The starting design is a 122-residue nanobody modelled against human HMCES, a protein that shields abasic sites in single-stranded DNA. Every structure and binding effect described here is a computational prediction rather than a measurement.

Target sequence: CGRTSCHLPRDVLTRACAYQDRRGQQRLPEWRDPDKYCPSYNKSPQSNSPVLLSRLHFEKDADSSERIIAPMRWGLVPSWFKESDPSKLQFNTTNCRSDTVMEKRSFKVPLGKGRRCVVLADGFYEWQRCQGTNQRQPYFIYFPQIKTEKSGSIGAADSPENWEKVWDNWRLLTMAGIFDCWEPPEGGDVLYSYTIITVDSCKGLSDIHHRMPAILDGEEAVSKWLDFGEVSTQEALKLIHPTENITFHAVSSVVNNSRNNTPECLAPV

Starting nanobody: EVQLVESGGRLVRTGGSLRLSCAASGLTFSSYAMGWFRQAPGKEREVVAAISRSGGSTWHADFVKGRFTISRDNAKNTVYLQMNSLKPEDTAVYYCAASFGYHLTEDSYDYWGQGTQVTVSS

The two are predicted to dock like this:
Amino acid sequence: CGRTSCHLPRDVLTRACAYQDRRGQQRLPEWRDPDKYCPSYNKSPQSNSPVLLSRLHFEKDADSSERIIAPMRWGLVPSWFKESDPSKLQFNTTNCRSDTVMEKRSFKVPLGKGRRCVVLADGFYEWQRCQGTNQRQPYFIYFPQIKTEKSGSIGAADSPENWEKVWDNWRLLTMAGIFDCWEPPEGGDVLYSYTIITVDSCKGLSDIHHRMPAILDGEEAVSKWLDFGEVSTQEALKLIHPTENITFHAVSSVVNNSRNNTPECLAPV
Amino acid sequence: EVQLVESGGRLVRTGGSLRLSCAASGLTFSSYAMGWFRQAPGKEREVVAAISRSGGSTWHADFVKGRFTISRDNAKNTVYLQMNSLKPEDTAVYYCAASFGYHLTEDSYDYWGQGTQVTVSS
């Protein structure tokens, strides 16, 4: 998993993240650093994307079931990193394999600190290798969406009315992530950055790609992954598995160039 | 200064019961998950039980399940280990430990007590 779409305006995204706390009260997540949110149909590593995390990470006496939403850098920068430029990291932290997460220091250490997050996206892209050619077919992969009587067409969001019909009630993809906090040696703001945990693909995706992000399907899974005050690391890791509750469609090669940020990136072909 | 002080360890007969206590000071106790660990002579330290910040979630190792119960009293800044049906193999130094997040591995615990000896005779 190395490319996502997360294009909703901040207010639409926030409403899509409505949740119930431990007491059953309806809430919206509170933003941190909202000005760093950069919506795009075509997000790549090193860009910022919104994640959910427990309020307990910021307030020692907080209810650990309350959620913060904050943009974080895709590509985990370990807290022990010594260089002044995160792009100098000599190993890839875009993804973290679930089968080795407790063996890799870059992921084991923050996980042991309860630094679990939920990475938000409209969906993710994967490229299928076509046998007999060097060409690869991109697909947009996302949760099945509840259809209404006048549901709009994905990617044909040319008018405000069609965009709202598709996206206003879009079920965001919720992926299991680990984050870390890095203090630049020269000073300045703490850098929050994340990795996406990966698992073997489910049967339905195996013809497209052999790996998939670990998807947290439903509010119970999301709540347990986030709540590091009440859910142990070991219990949380039981949530990390493939899911078949996923759908996809082929998209044009427009998405191949990460500078392309248009609805065509995720439009069905 | 954070201090965790275990008490209650002593010599008991096989089949007996014992309650360990760990009093905490110098931290906001209700913000920390707590664990009990043990180390027998010549063995590695191992997690025995753990309890979440609120006490709403508990975990017990299989070798003590049904016999030991972890609990906490946040008003008294104290975590307990009730030990029933004791066996000679339960003989060890028992440590309490505190962690900001809820964890089951010793390297995730930030603060440790000095330990209290439990000896179970035949």

Residues are numbered sequentially along each chain, not by an antibody scheme. In the nanobody's CDR3, F100 rests against target L56, K60 and F228, while Y102, H103 and L104 follow the target stretch from F228 to Q234, and D107 forms a salt bridge with target K108. In CDR2, S52, S54 and S57 hydrogen-bond to target E230, and R53 lies against target L56 and G229. CDR1 adds a hydrogen bond from S31 to the backbone of target K60. This design is our reference, the best so far, from which mutants are made and against which they are judged.

The first mutant changes L to F at position 104 and S to A at 108. L104 lies against target Q234 and bonds to it through its own backbone, while S108 only grazes target G112. Predicted binding is essentially preserved, and the reference stays. F104 touches target S232 and Q234, but its backbone hydrogen bond is gone, as are bonds from binder S57 and H103. New packing may roughly offset those losses.

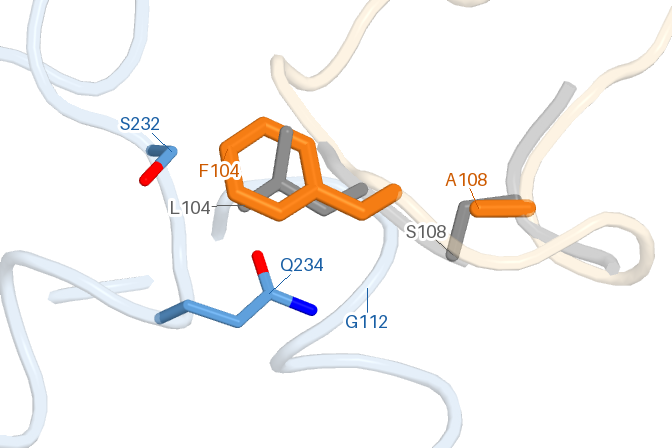
L to F at 104 and S to A at 108, with old side chains gray, new ones orange, and target G112, S232 and Q234 blue. These views use one predicted model apiece and draw its polar contacts as dashes; the text counts only contacts that most of the models share.

Next, E to P at position 106 accompanies S to A at 108. E106 has no lasting contact with the target, and S108 brushes target G112. The pair is expected to make the nanobody a far weaker binder, and no reliable bound arrangement emerges. Since A108 was just tolerated, proline is the likelier cause: its constrained backbone may distort CDR3.

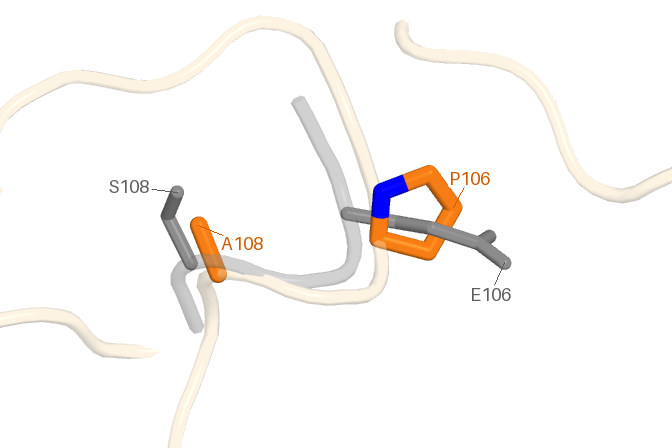
E to P at 106 and S to A at 108, with the old binder laid onto the new pose.

Another mutant combines S to D at position 99, where the serine has no stable target partner, with S to A at 108, beside target G112. These substitutions decrease predicted affinity. D99 finds no partner either, binder F100 loses target F228, and binder H103 loses its packing against target G112 and its bond to T233. An unpaired negative charge may unsettle the loop.

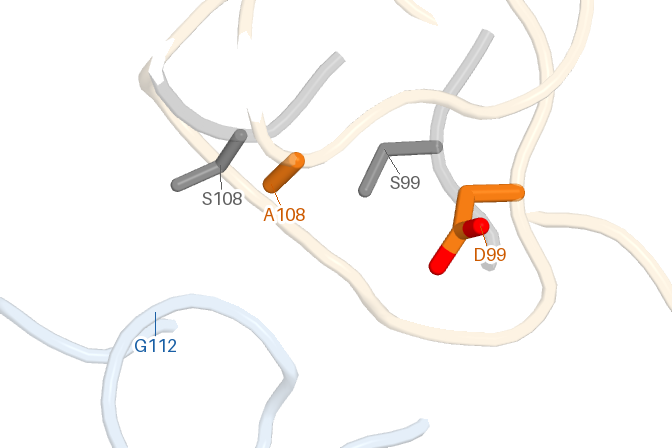
S to D at 99 and S to A at 108, with target G112.

Now come Y to L at position 102, H to S at 103 and T to S at 105. Y102 covers target E230, V231 and S232 while pairing its backbone with those of F228 and T233. H103 engages target G112, K113 and T233, and T105 skims target Q234. Modelled binding is greatly diminished, with no convincing placement on the target. Removing both rings probably strips out central packing, though the substitutions cannot be judged separately.

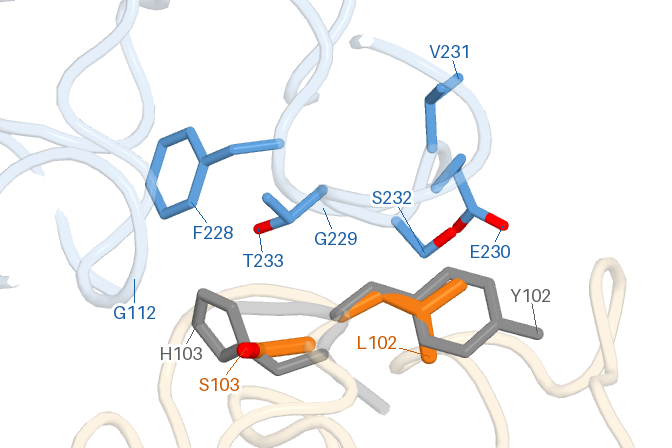
Y to L at 102 and H to S at 103, with target G112 and F228 through T233.

The next mutant carries S to N at position 99, F to W at 100 and S to A at 108. F100 sits against target L56, K60 and F228, whereas the serines make little or no contact. Together the changes are predicted to render the nanobody a stronger binder, and this mutant becomes the reference. N99 hydrogen-bonds to the backbone of target G112, which binder H103 stops doing. W100 keeps the same partners, A108 settles against G112, and binder R53 gains a backbone bond to target G229. A neutral amide can donate a hydrogen bond where aspartate cannot, which may explain the contrast with D99, but the larger ring could also contribute.

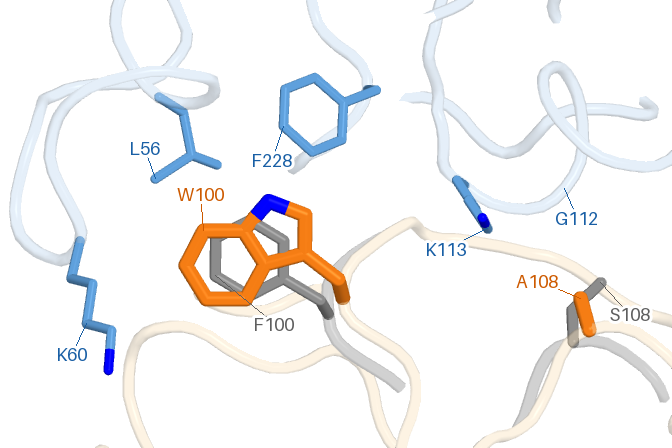
F to W at 100 and S to A at 108, with target L56, K60, G112, K113 and F228.

Over in CDR1 and CDR2, the substitutions are S to K at position 31 and S to R at 54. S31 bonds to the backbone of target K60, and S54 holds target E230 with both backbone and side chain. Computed affinity drops sharply, and the complex has no dependable pose. Positive charges might look attractive near target D61 and E230, but these long side chains may not fit where serine bonds at close range.

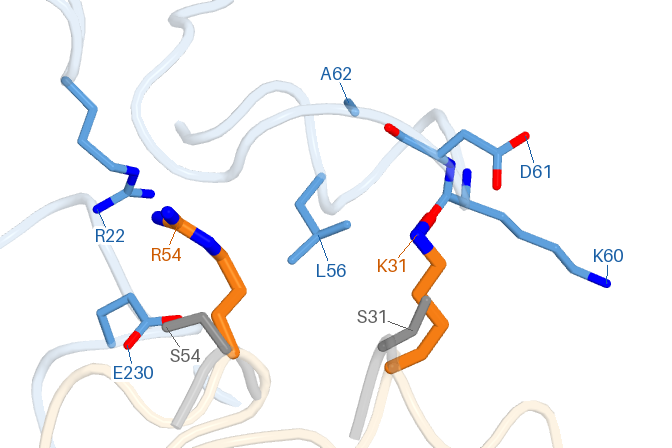
S to K at 31 and S to R at 54, with target R22, L56, K60, D61, A62 and E230.

A broader mutant changes S to N at position 30, A to G at 33, W to Y at 100, G to A at 101 and T to D at 105. S30 and A33 have no regular target contact, W100 lies against target L56, K60 and F228, and G101 and T105 lightly touch target F228 and Q234, respectively. Predicted binding is greatly enhanced, and all five substitutions pass into the new reference. Y100 packs against L56 and F228 and adds a hydrogen bond to the L56 backbone, while A101 reaches target K113. N30 only grazes target D61, as D105 does target M102 and Q234. The tyrosine hydroxyl and alanine methyl are plausible contributors, although neither is tested alone.

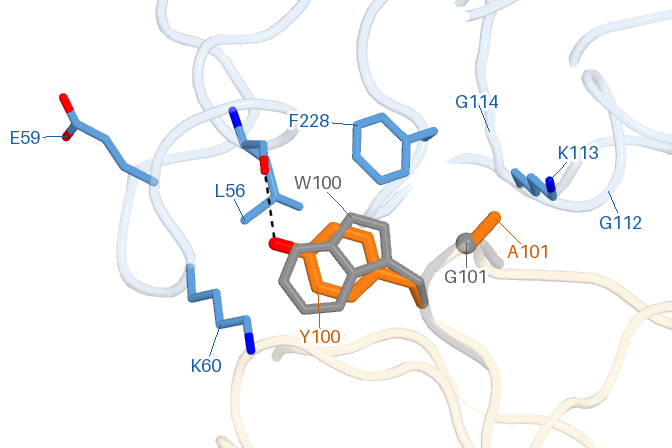
W to Y at 100 and G to A at 101, with target residues including L56, K60, K113 and F228.

A single substitution follows, N to G at position 30, where the asparagine brushes target D61. The mutant is expected to bind about as well as the reference, which is kept. G30 makes no lasting contact, and binder R53 gains a bond to the backbone of target K60. The asparagine side chain appears dispensable.

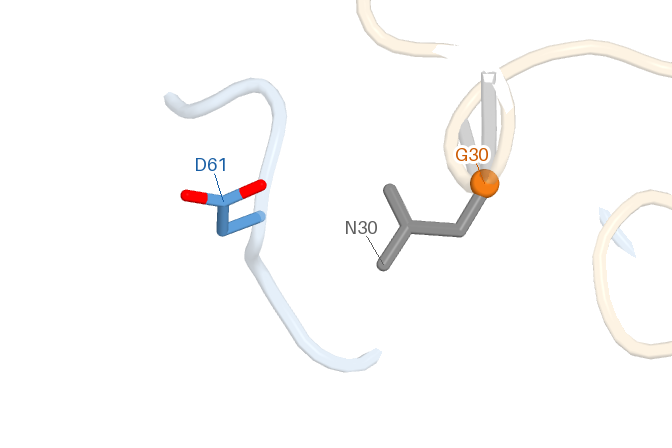
N to G at 30, with target D61.

Then N to R at position 30 is paired with D to E at 105. The old residues sit at the fringe, N30 by target D61 and D105 by target M102 and Q234. Predicted affinity hardly changes, so neither is carried forward. R30 forms a salt bridge with target D61, and E105 forms one with target K108. Such bridges may gain little once the cost of shedding water and ordering flexible side chains is paid.

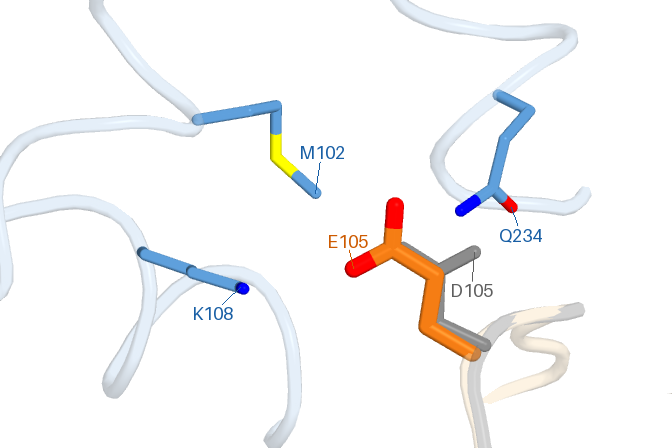
D to E at 105, with target M102, K108 and Q234.

The next mutant changes G to A at position 33, restoring the original residue, and E to A at 106. Neither old residue has a steady hold on the target. Modelled binding is enhanced, making this the reference. The alanines make no steady contact either, although binder Y32 gains a hydrogen bond to target K60. The effect is presumably indirect, perhaps through alanine restraining CDR1 more than glycine does.

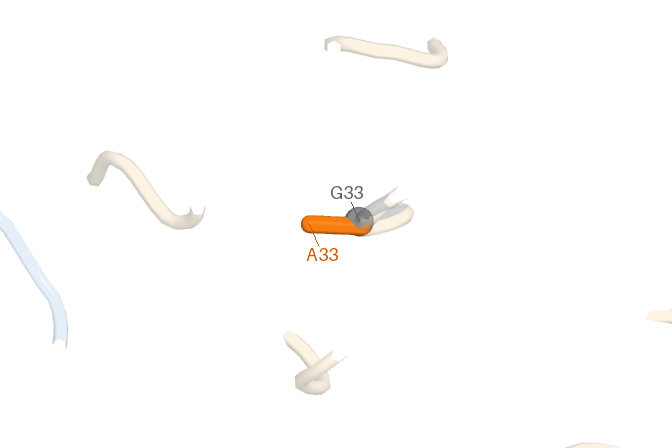
G to A at 33, with no target residue near enough to be drawn.

From there, N to G at position 30 is combined with A to E at 106. N30 skims target D61, and A106 has no target partner. The nanobody is predicted to be about equally potent, and the reference stands. Neither new residue engages the target, and the bond from binder Y32 to target K60 disappears. Since G30 was neutral before, this hints that A33 mattered more than A106 in the preceding gain, and that the Y32 bond does not explain it.

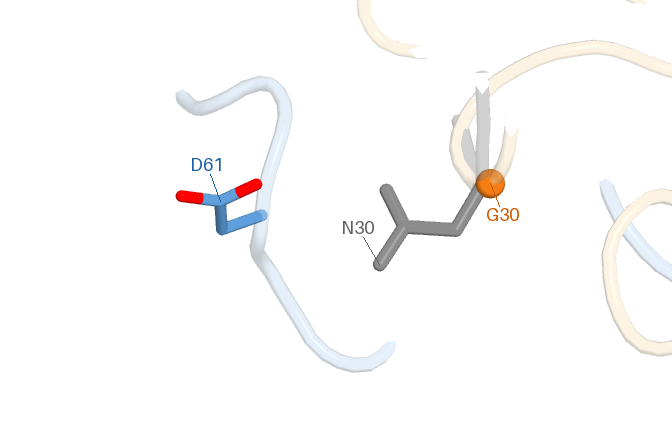
N to G at 30, shown beside target D61.

Back in CDR2, S to N at position 54 replaces a serine that hydrogen-bonds to target E230. The substitution leaves computed affinity about the same and is not kept. N54 retains those bonds and adds packing against E230, while binder Y32 and A108 lose their contacts with target K60 and G112. Either compact polar residue seems able to serve here.

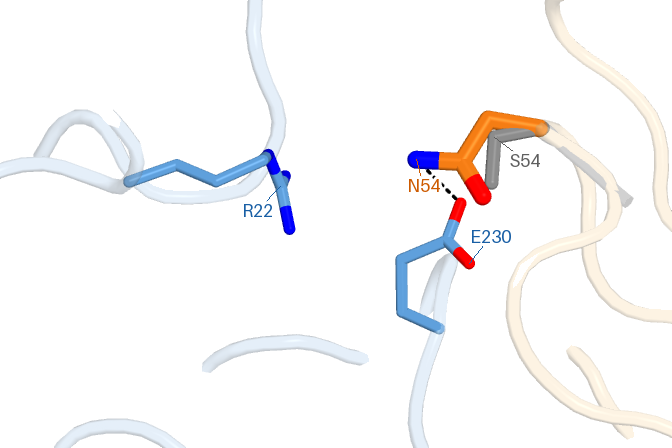
S to N at 54, with target R22 and E230.

Another mutant brings L to F at position 27, N to S at 30 and D to E at 110. Of the old residues, only N30 touches the target, faintly, at D61. Predicted binding is roughly preserved, and the reference is unchanged. None of the new residues makes a stable contact, which probably explains the tolerance. Binder R53 gains a bond to the backbone of target K60 as binder Y32 loses its bond to that residue.

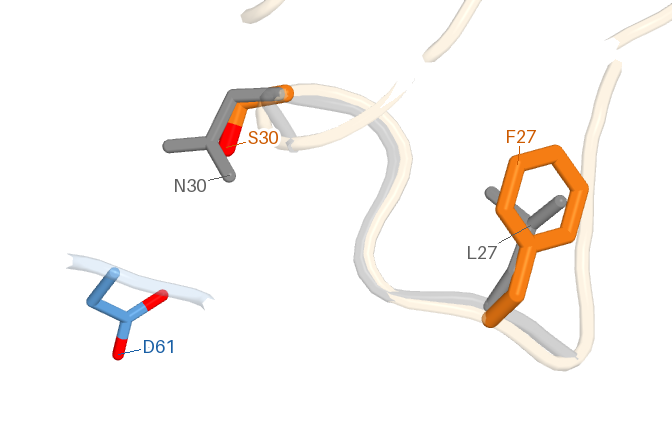
L to F at 27 and N to S at 30, with target D61.

In CDR3, A to M at position 101 replaces a methyl group that now nestles against target K113 and F228. The substitution is expected to make binding far weaker, and no trustworthy pose is found. Glycine and alanine are both accommodated here, so methionine probably overfills a small space.

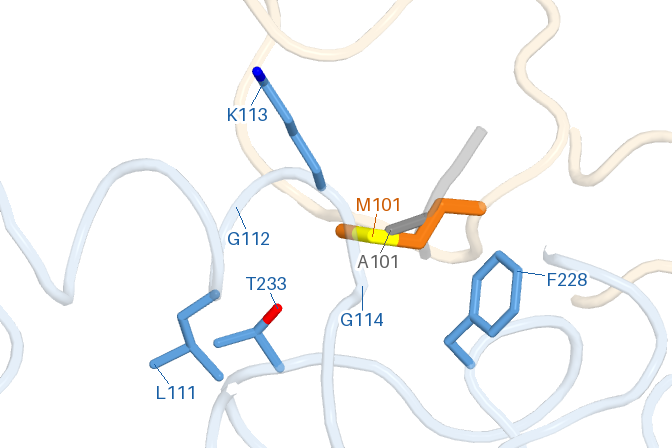
A to M at 101, with target L111 through G114, F228 and T233.

The best design overall is the reference established by G to A at 33 and E to A at 106. It differs from the start by carrying N30, N99, Y100, A101, D105, A106 and A108, and it is predicted to bind far better, with a confidently modelled interface.

Final nanobody: EVQLVESGGRLVRTGGSLRLSCAASGLTFNSYAMGWFRQAPGKEREVVAAISRSGGSTWHADFVKGRFTISRDNAKNTVYLQMNSLKPEDTAVYYCAANYAYHLDADAYDYWGQGTQVTVSS

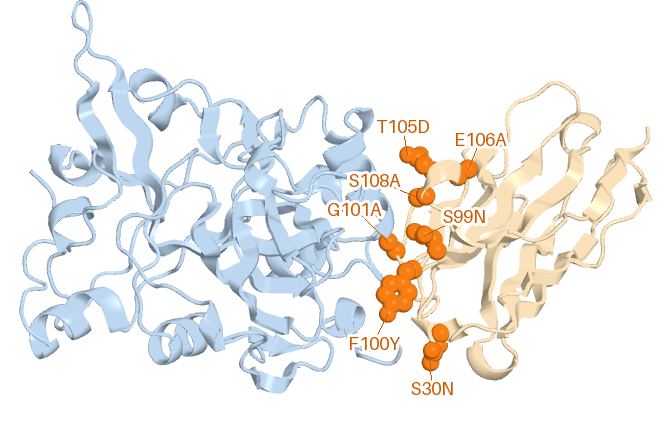
The final complex, with the target pale blue, the binder pale orange and side chains that differ from the start as orange spheres.

For this face of HMCES, the predictions favor a closely fitted CDR3. That means an aromatic ring at binder position 100 against target L56, K60 and F228, with tyrosine also able to bond to the L56 backbone, followed by a small residue such as alanine at 101. Binder Y102, H103 and L104 track the target from F228 to Q234, a neutral hydrogen-bond donor at 99 and alanine at 108 meet target G112, and binder D107 pairs with target K108. Elsewhere, the models favor compact polar residues at binder 52 and 54 around target E230, R53 against target L56 and G229, serine at 31 beside target K60, and probably alanine at 33.

The predictions argue against bulk at binder position 101. Less directly, since these came with other substitutions, they also disfavor aspartate at 99, proline at 106, losing the rings at 102 and 103 together, and long basic side chains at 31 and 54 together. Position 30 accepts varied residues, and extra salt bridges at the rim bring no clear predicted gain.